# Side-chain changes in a minibinder against ClpS

Target, the ATP-dependent Clp protease adapter protein ClpS from Rhodobacterales: MALPLGNTRSMLSNVTLMADRKDNDDNDVGVALDVKPKTKRPPLYKVMILNDDFTPMEFVVMVLERFFGMSHAQSFELMLTVHKKGLAVVGVYSHEIAETKVAQVMDFAQRHQHPLQCTMEKE

Starting binder, 67 residues: DEDEELAAYLLEILREEDLPWFYRYLRRNARRKRQGRMSRREFRRILRLIAEYLEYVERRRRRRRRR

This is the structural model for those sequences.
């Protein structure tokens, strides 16, 4: 731990490292497990692609490769899932990133005159 | 080559089922595999996915006819 500027910090007692996380000293009780995260995790959002009868399959594959960084085989697999199941989760992101992904896909589809829908939902 | 035999089998089915997009897609990827532009593993994955899709199409057809 480069943070401990004093090598003797671990010598003081190894609890020095844990005591510096003393921000949890008042850790409230009532948790089933004493190991409580320092902060609540921010909510994550699923980004999803919905099926439609008009968007070309090649376009969906391209969207997945371009905006979600998928390999070709992954993109083909997810495209088939969308077709079979009506929708597929294509990624899980923070709120701001998920919004950006949805907007990018929706704009790209509209520019290419495809009705492809992309949406997000809290995980 | 098992992969080529499966590809040929699937191409026949794709033609019979009138799935021209998948037919052209499989032919294209088979060519890429022979040219060394696609790994054996990736080609097998595509073959499996197409086979699974054909099973889905068959199930959907049975469900519609049953109605």

The target site comprised the helical residues Met57, Glu58, His72, Ala73, Phe76, Glu77, Leu80, His83 and Lys84, with Pro56 and Ser71 in loops. The binder faced it with its second and third helices. All structures and outcomes below were computed, not measured. Each candidate was compared with its parent, the best design up to that point.

## Y56E

Y56E was predicted to bind far worse. In helix 3, binder Tyr56 had rested against target Lys84. Although glutamate could in principle pair with lysine, no reliable complex emerged, suggesting that the ring's broad surface mattered more than a complementary charge.

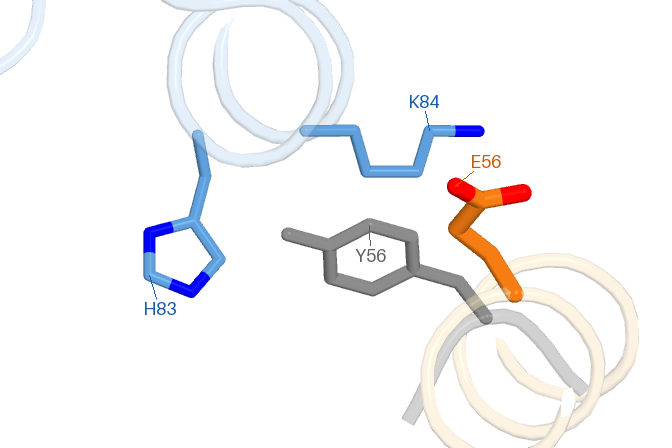
Y56E near target His83 and Lys84, with the old side chain gray, the new one orange and target residues blue, as in all close-ups. Only one of the repeated predictions is pictured each time, with dashes for its possible hydrogen bonds; the text goes by what most predictions agree on, which may be fewer bonds.

## L49F

L49F greatly weakened predicted binding. Binder Leu49, in helix 3, had lain against target Phe76 and Glu77. The candidate could not be placed with confidence, perhaps because a rigid ring did not fit the space leucine filled.

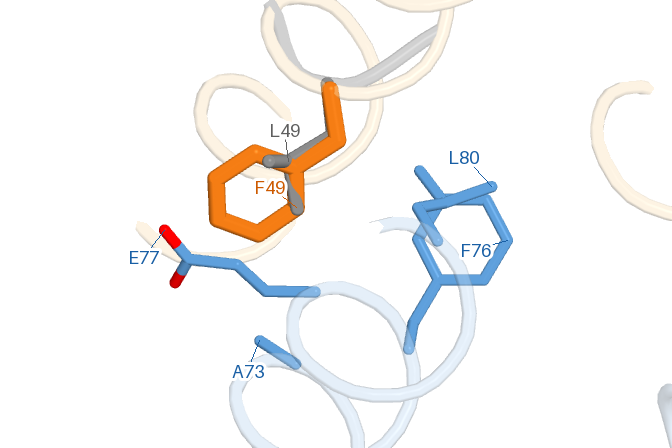
L49F overlaid on the parent's pose, with target Ala73, Phe76, Glu77 and Leu80.

## F22P/N29G/I46K

Relative to the parent, F22P/N29G/I46K gave a far poorer predicted binder, with no dependable pose. Binder Phe22 had covered target Met57, Phe76 and Leu80, while Asn29 and Ile46 only grazed the site. Proline and glycine could have destabilized helix 2, and lysine brought charge near a nonpolar patch, but these effects were not separated.

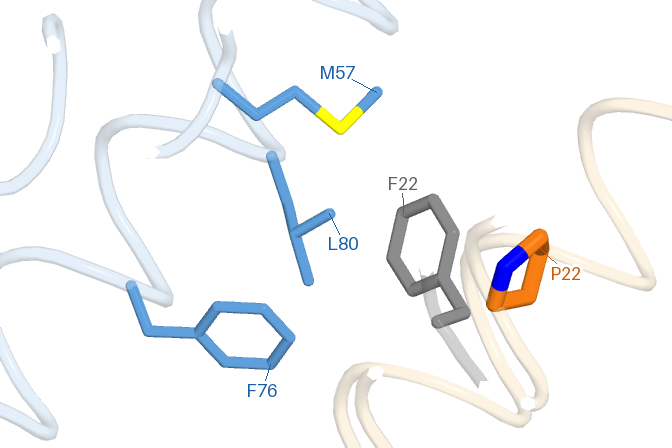
F22P overlaid on the parent's pose, with target Met57, Phe76 and Leu80.

## E42D

E42D was scored as neutral for binding, and the parent was kept. Binder Glu42, in helix 3, had leaned on target Ala73, which the shorter aspartate scarcely reached. That contact apparently contributed little.

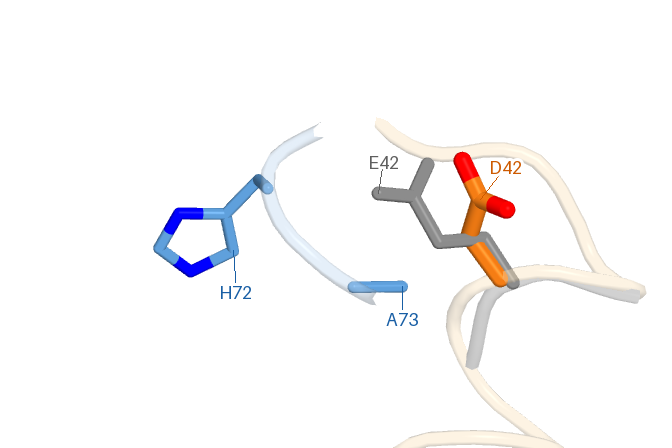
E42D beside target His72 and Ala73.

## I13A/W21E/Y25F

The predicted effect of I13A/W21E/Y25F on binding was positive, and this candidate became the parent. In helix 2, binder Trp21 had spanned target Met57, Glu58, Phe76 and Met79. Glu21 touched only Met57 but hydrogen-bonded to its backbone. Phe25 lacked tyrosine's hydrogen bond to target His72, yet stayed against His72 and Phe76 and reached Met57.

Binder Arg32 and Glu42 gained hydrogen bonds to target His72, the latter to its backbone. Position 13, in helix 1, had no steady target contact before or after. The new bonds and nonpolar packing may have outweighed the lost tryptophan surface, though no change could be credited alone.

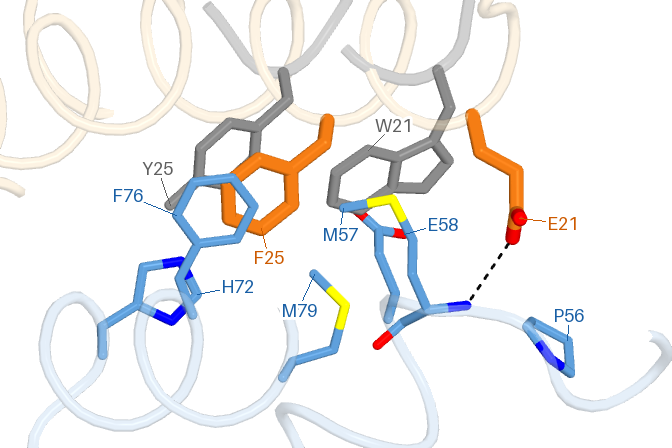
W21E and Y25F with target Met57, Glu58, His72, Phe76 and Met79.

## N29L/R32Q/Y53N

For N29L/R32Q/Y53N, the computed call was far worse, and the binding mode was unresolved. Binder Asn29 and Arg32 had hydrogen-bonded to target His72. Tyr53 had lain across target Leu80, His83 and Lys84, hydrogen-bonding to His83. Polar or shorter-range substitutes at 32 and 53, and a leucine unable to make Asn29's bond, may have loosened both ends of the interface.

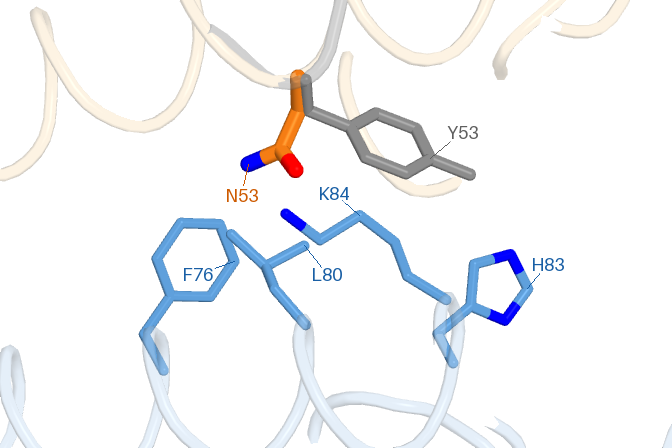
Y53N overlaid on the parent's pose, with target Leu80, His83 and Lys84.

## I46L

I46L sharply weakened modelled binding. Binder Ile46, in helix 3, had touched target Ala73, and leucine kept that contact while adding Phe76. The contacts did not explain the loss, although isoleucine's branched shape may have mattered.

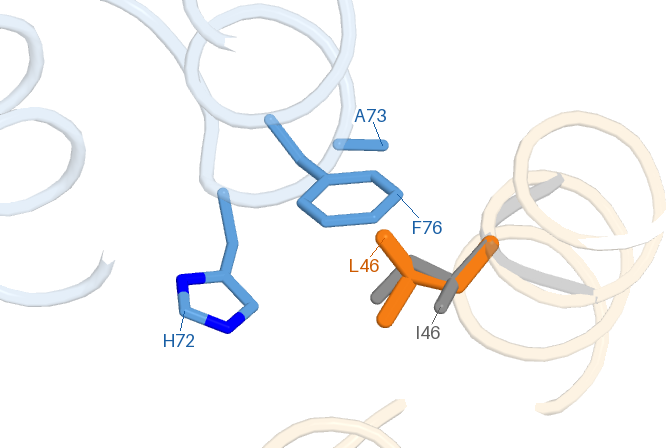
I46L with target His72, Ala73 and Phe76, the parent overlaid on the new pose.

## F22V/R45Y/I46M

F22V/R45Y/I46M made a poorer predicted binder than the parent. Binder Val22 retained target Met57 but lost Phe76 and Leu80. Tyr45 replaced arginine's salt bridge to target Glu77 with a hydrogen bond, and Met46 touched Phe76 instead of Ala73. Binder Glu42 also lost its bond to target His72, and Tyr53 its packing against His83. Reduced nonpolar coverage and the missing charge pair were both plausible causes.

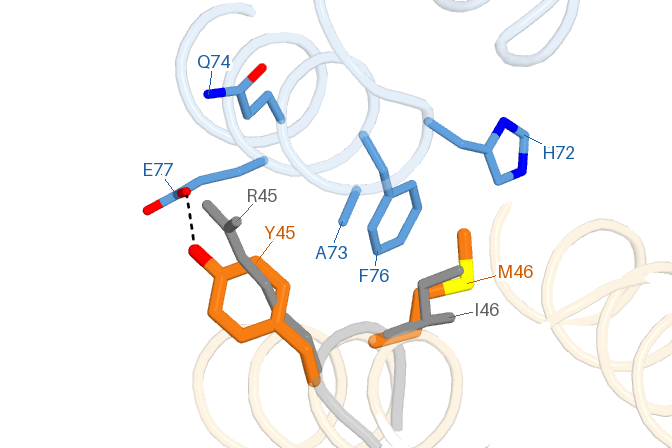
R45Y and I46M with target Ala73, Phe76 and Glu77.

## E21D/L49M/Y56M

E21D/L49M/Y56M was scored as strongly destabilizing for binding. Binder Asp21 still touched target Met57 but, being shorter, apparently missed its backbone hydrogen bond. Both methionines kept their predecessors' partners. Binder Ile46 moved from target Ala73 to Phe76, and Glu42 lost its bond to His72. These modest shifts did not fully account for so large a decline.

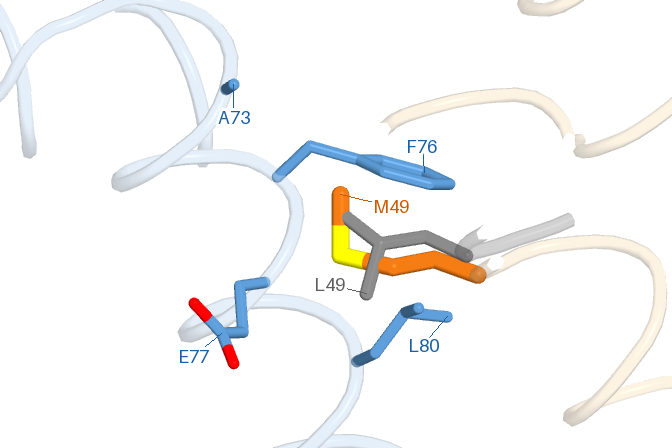
L49M with target Ala73, Phe76, Glu77 and Leu80.

## E42Q

The predicted effect of E42Q was neutral, so the parent stayed. Binder Gln42 remained against target Ala73 without glutamate's hydrogen bonds to the His72 and Ala73 backbone. Neither those bonds nor the negative charge seemed essential.

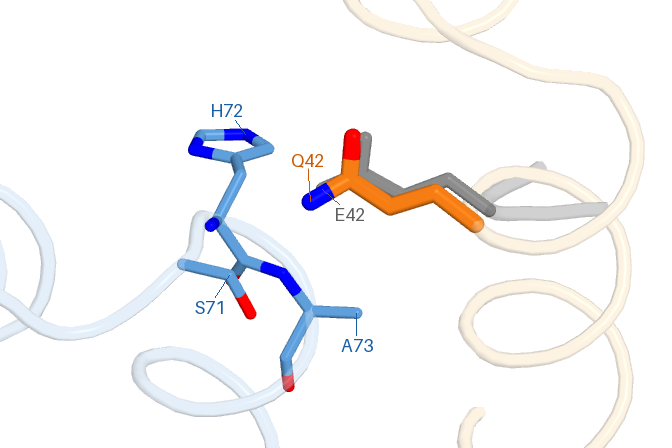
E42Q beside target Ser71, His72 and Ala73.

## R24Y/R45E/L49F

R24Y/R45E/L49F was predicted to bind far worse and yielded no trustworthy pose. Binder Arg24, in helix 2, had only brushed target Glu58, whereas R45E turned the salt-bridge partner of target Glu77 into a like charge. L49F had been damaging alone in the starting design and may have sufficed here.

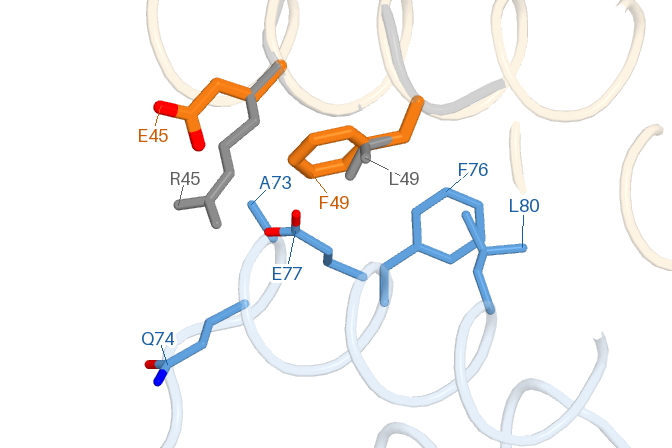
L49F and R45E overlaid on the parent's pose, with target Ala73, Phe76, Glu77 and Leu80.

## E21L/F25L/I46V

E21L/F25L/I46V greatly weakened predicted binding, leaving the pose uncertain. Leucine could not reproduce binder Glu21's hydrogen bond to target Met57. It also offered less surface than Phe25 to target Met57, His72 and Phe76, while valine trimmed the side chain facing Ala73. Any of these could have contributed.

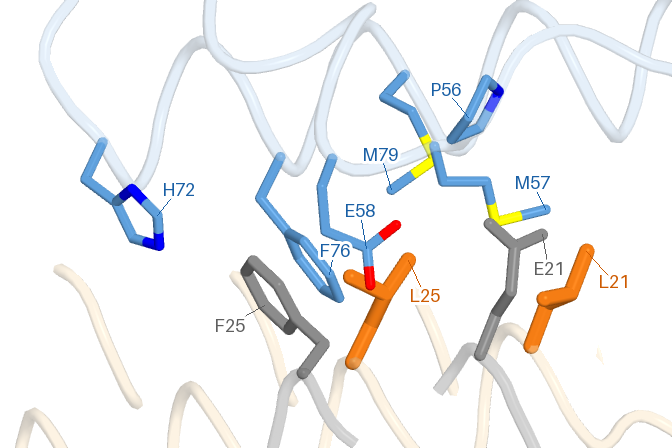
F25L and E21L with target Met57, Glu58, His72 and Phe76.

## M38L

M38L made a better predicted binder and was carried forward. In the loop preceding helix 3, binder Met38 had just skimmed target His72, whereas leucine settled against it. The compact, branched side chain probably suited the ring better. Binder Glu42 lost its His72 backbone bond and Ala73 packing, consistent with their seeming dispensability.

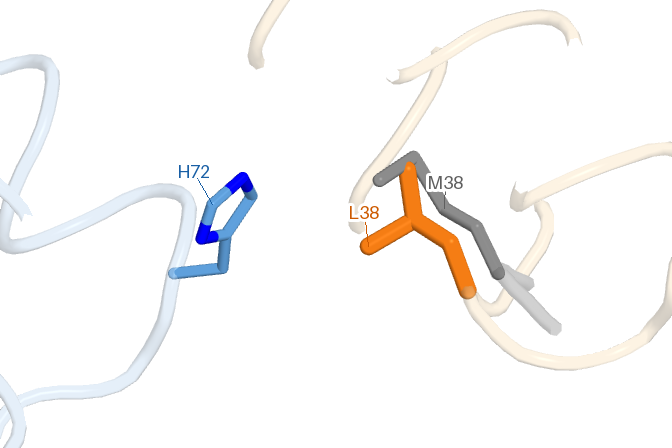
M38L beside target His72.

## F22M

F22M was scored as stabilizing for binding and joined the parent. Binder Met22 kept target Met57 and Phe76 but gave up Leu80. The contacts alone did not explain the gain. A long, flexible side chain may have fitted this nonpolar patch more comfortably than a ring.

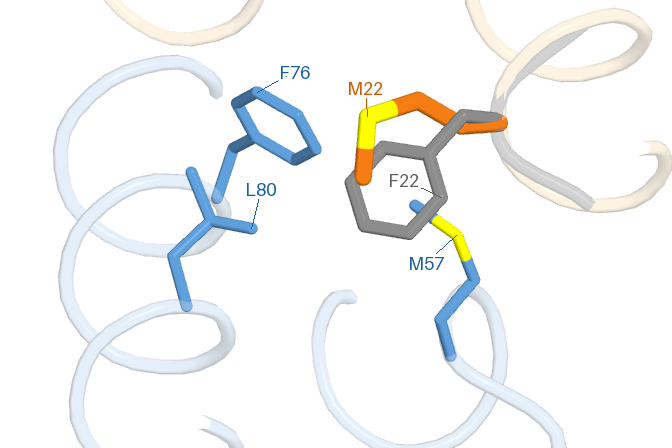
F22M with target Met57, Phe76 and Leu80.

## Y53H

The predicted effect of Y53H was negative. Binder His53 only grazed target Leu80 and Lys84, and lost tyrosine's packing and hydrogen bond with His83. The smaller ring apparently lacked the reach for this end of the site.

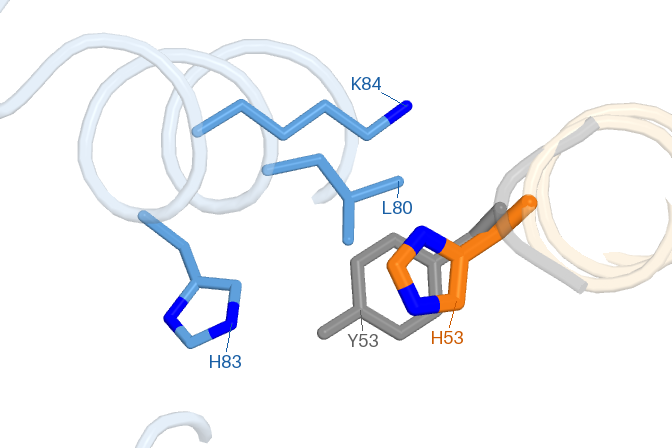
Y53H with target Leu80, His83 and Lys84.

## E17L/R45Q/L49T

For E17L/R45Q/L49T, the computed call was far worse. Binder Gln45 stayed against target Ala73 but lost the Glu77 salt bridge, and Thr49 kept leucine's partners, Phe76 and Glu77. Position 17, in helix 1, still had no steady target contact. Binder Met22 gained target Leu80, while Glu42 lost its Ala73 backbone bond. The missing charge pair was a likely, though not isolated, contributor.

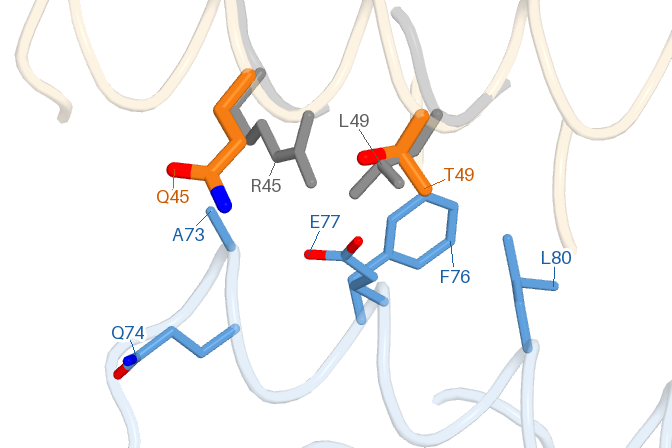
L49T and R45Q with target Ala73, Phe76, Glu77 and Leu80.

## L49T/I50T/Y53H

L49T/I50T/Y53H weakened predicted binding. In helix 3, binder Thr49 kept its partners, Thr50 nearly lost isoleucine's contact with target Phe76, and His53 touched Leu80 and Lys84 but not His83. Binder Met22 gained target Leu80, and Phe25 exchanged Glu58 for Val61. The decline resembled that of Y53H alone, suggesting that L49T by itself had not caused the preceding, larger loss.

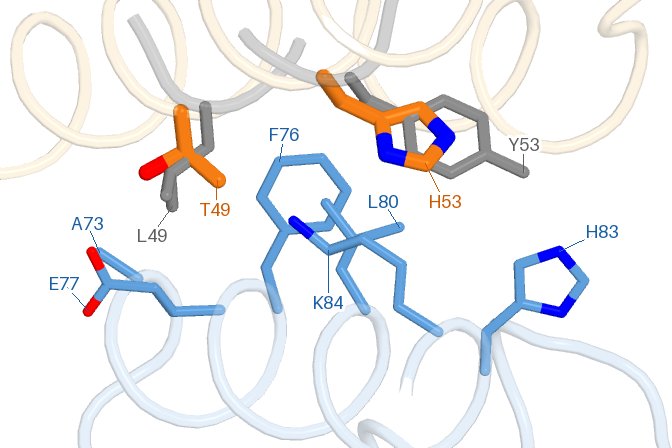
Y53H and L49T with target Phe76, Glu77, Leu80, His83 and Lys84.

## M22F/F25V/R28N

M22F/F25V/R28N gave a far poorer predicted binder, with no reliable placement. It undid the favorable F22M and shrank binder Phe25, which had spanned target Met57, Glu58, His72 and Phe76. It also removed the charge with which binder Arg28 paired with Glu58. Together these probably undermined helix 2's hold.

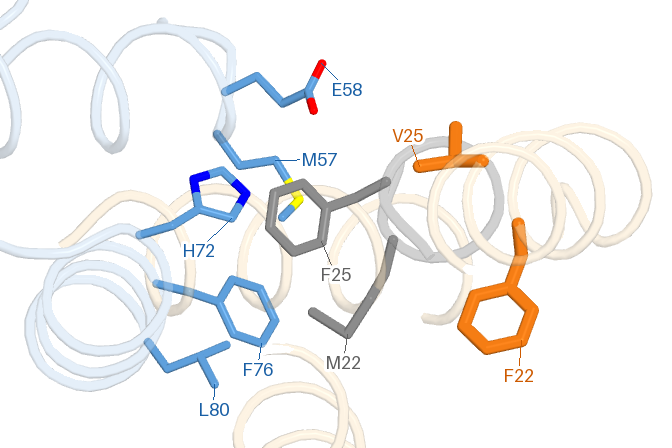
F25V and M22F overlaid on the parent's pose, with target Met57, Glu58, His72 and Phe76.

## R32T/R45Y/L49R

R32T/R45Y/L49R was scored as strongly destabilizing for binding. Binder Thr32 lost arginine's hydrogen bond to target His72. Tyr45 hydrogen-bonded to target Glu77, and Arg49 took over the salt bridge while touching Phe76. The pose shifted, separating binder Phe25 from target Met57 and Ile46 from Ala73. The relocated charge pair evidently did not compensate.

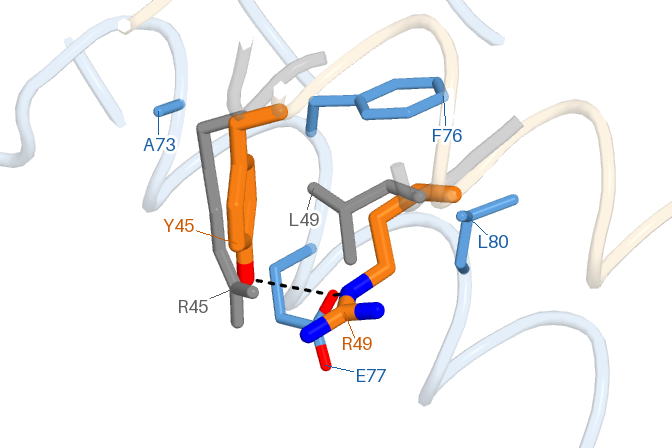
L49R and R45Y with target Ala73, Phe76, Glu77 and Leu80.

## The final design and the target's preferences

The best design carried I13A/W21E/F22M/Y25F/M38L. It was predicted to bind far better than the start, with a confidently modelled interface.

Final sequence: DEDEELAAYLLEALREEDLPEMYRFLRRNARRKRQGRLSRREFRRILRLIAEYLEYVERRRRRRRRR

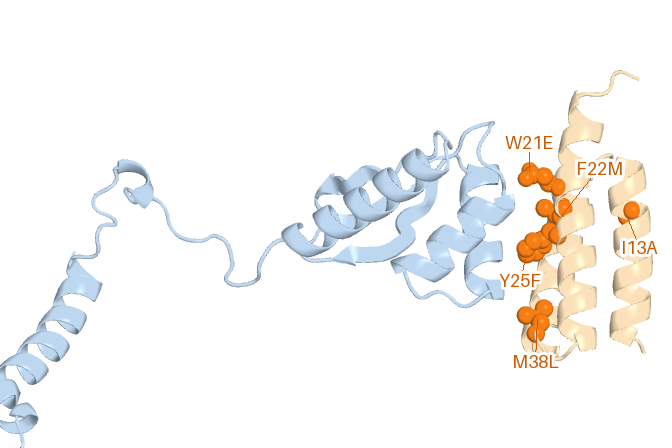
The final complex, with the target pale blue, the binder pale orange and side chains differing from the start as orange spheres.

The predictions favored a nonpolar center around target Met57 and Phe76, supplied by binder Met22, Phe25, Ile46, Leu49 and Ile50. Single changes supported methionine over phenylalanine at 22, isoleucine over leucine at 46 and leucine over phenylalanine at 49. They also supported leucine at 38, against target His72, and tyrosines at 53 and 56, toward Leu80, His83 and Lys84.

Around this center, the favored design paired binder Arg28 and Arg45 with target Glu58 and Glu77. It hydrogen-bonded Asn29 and Arg32 to His72, and Glu21 to the Met57 backbone. These polar positions were changed only in combinations, so their individual worth remained uncertain. Binder position 42 tolerated glutamate, aspartate or glutamine.

The predictions argued against a ring at 49, leucine at 46, a smaller ring at 53 and glutamate at 56. Less directly, they disfavored shrinking Phe25, removing Arg45's charge or placing helix-breaking residues in helix 2.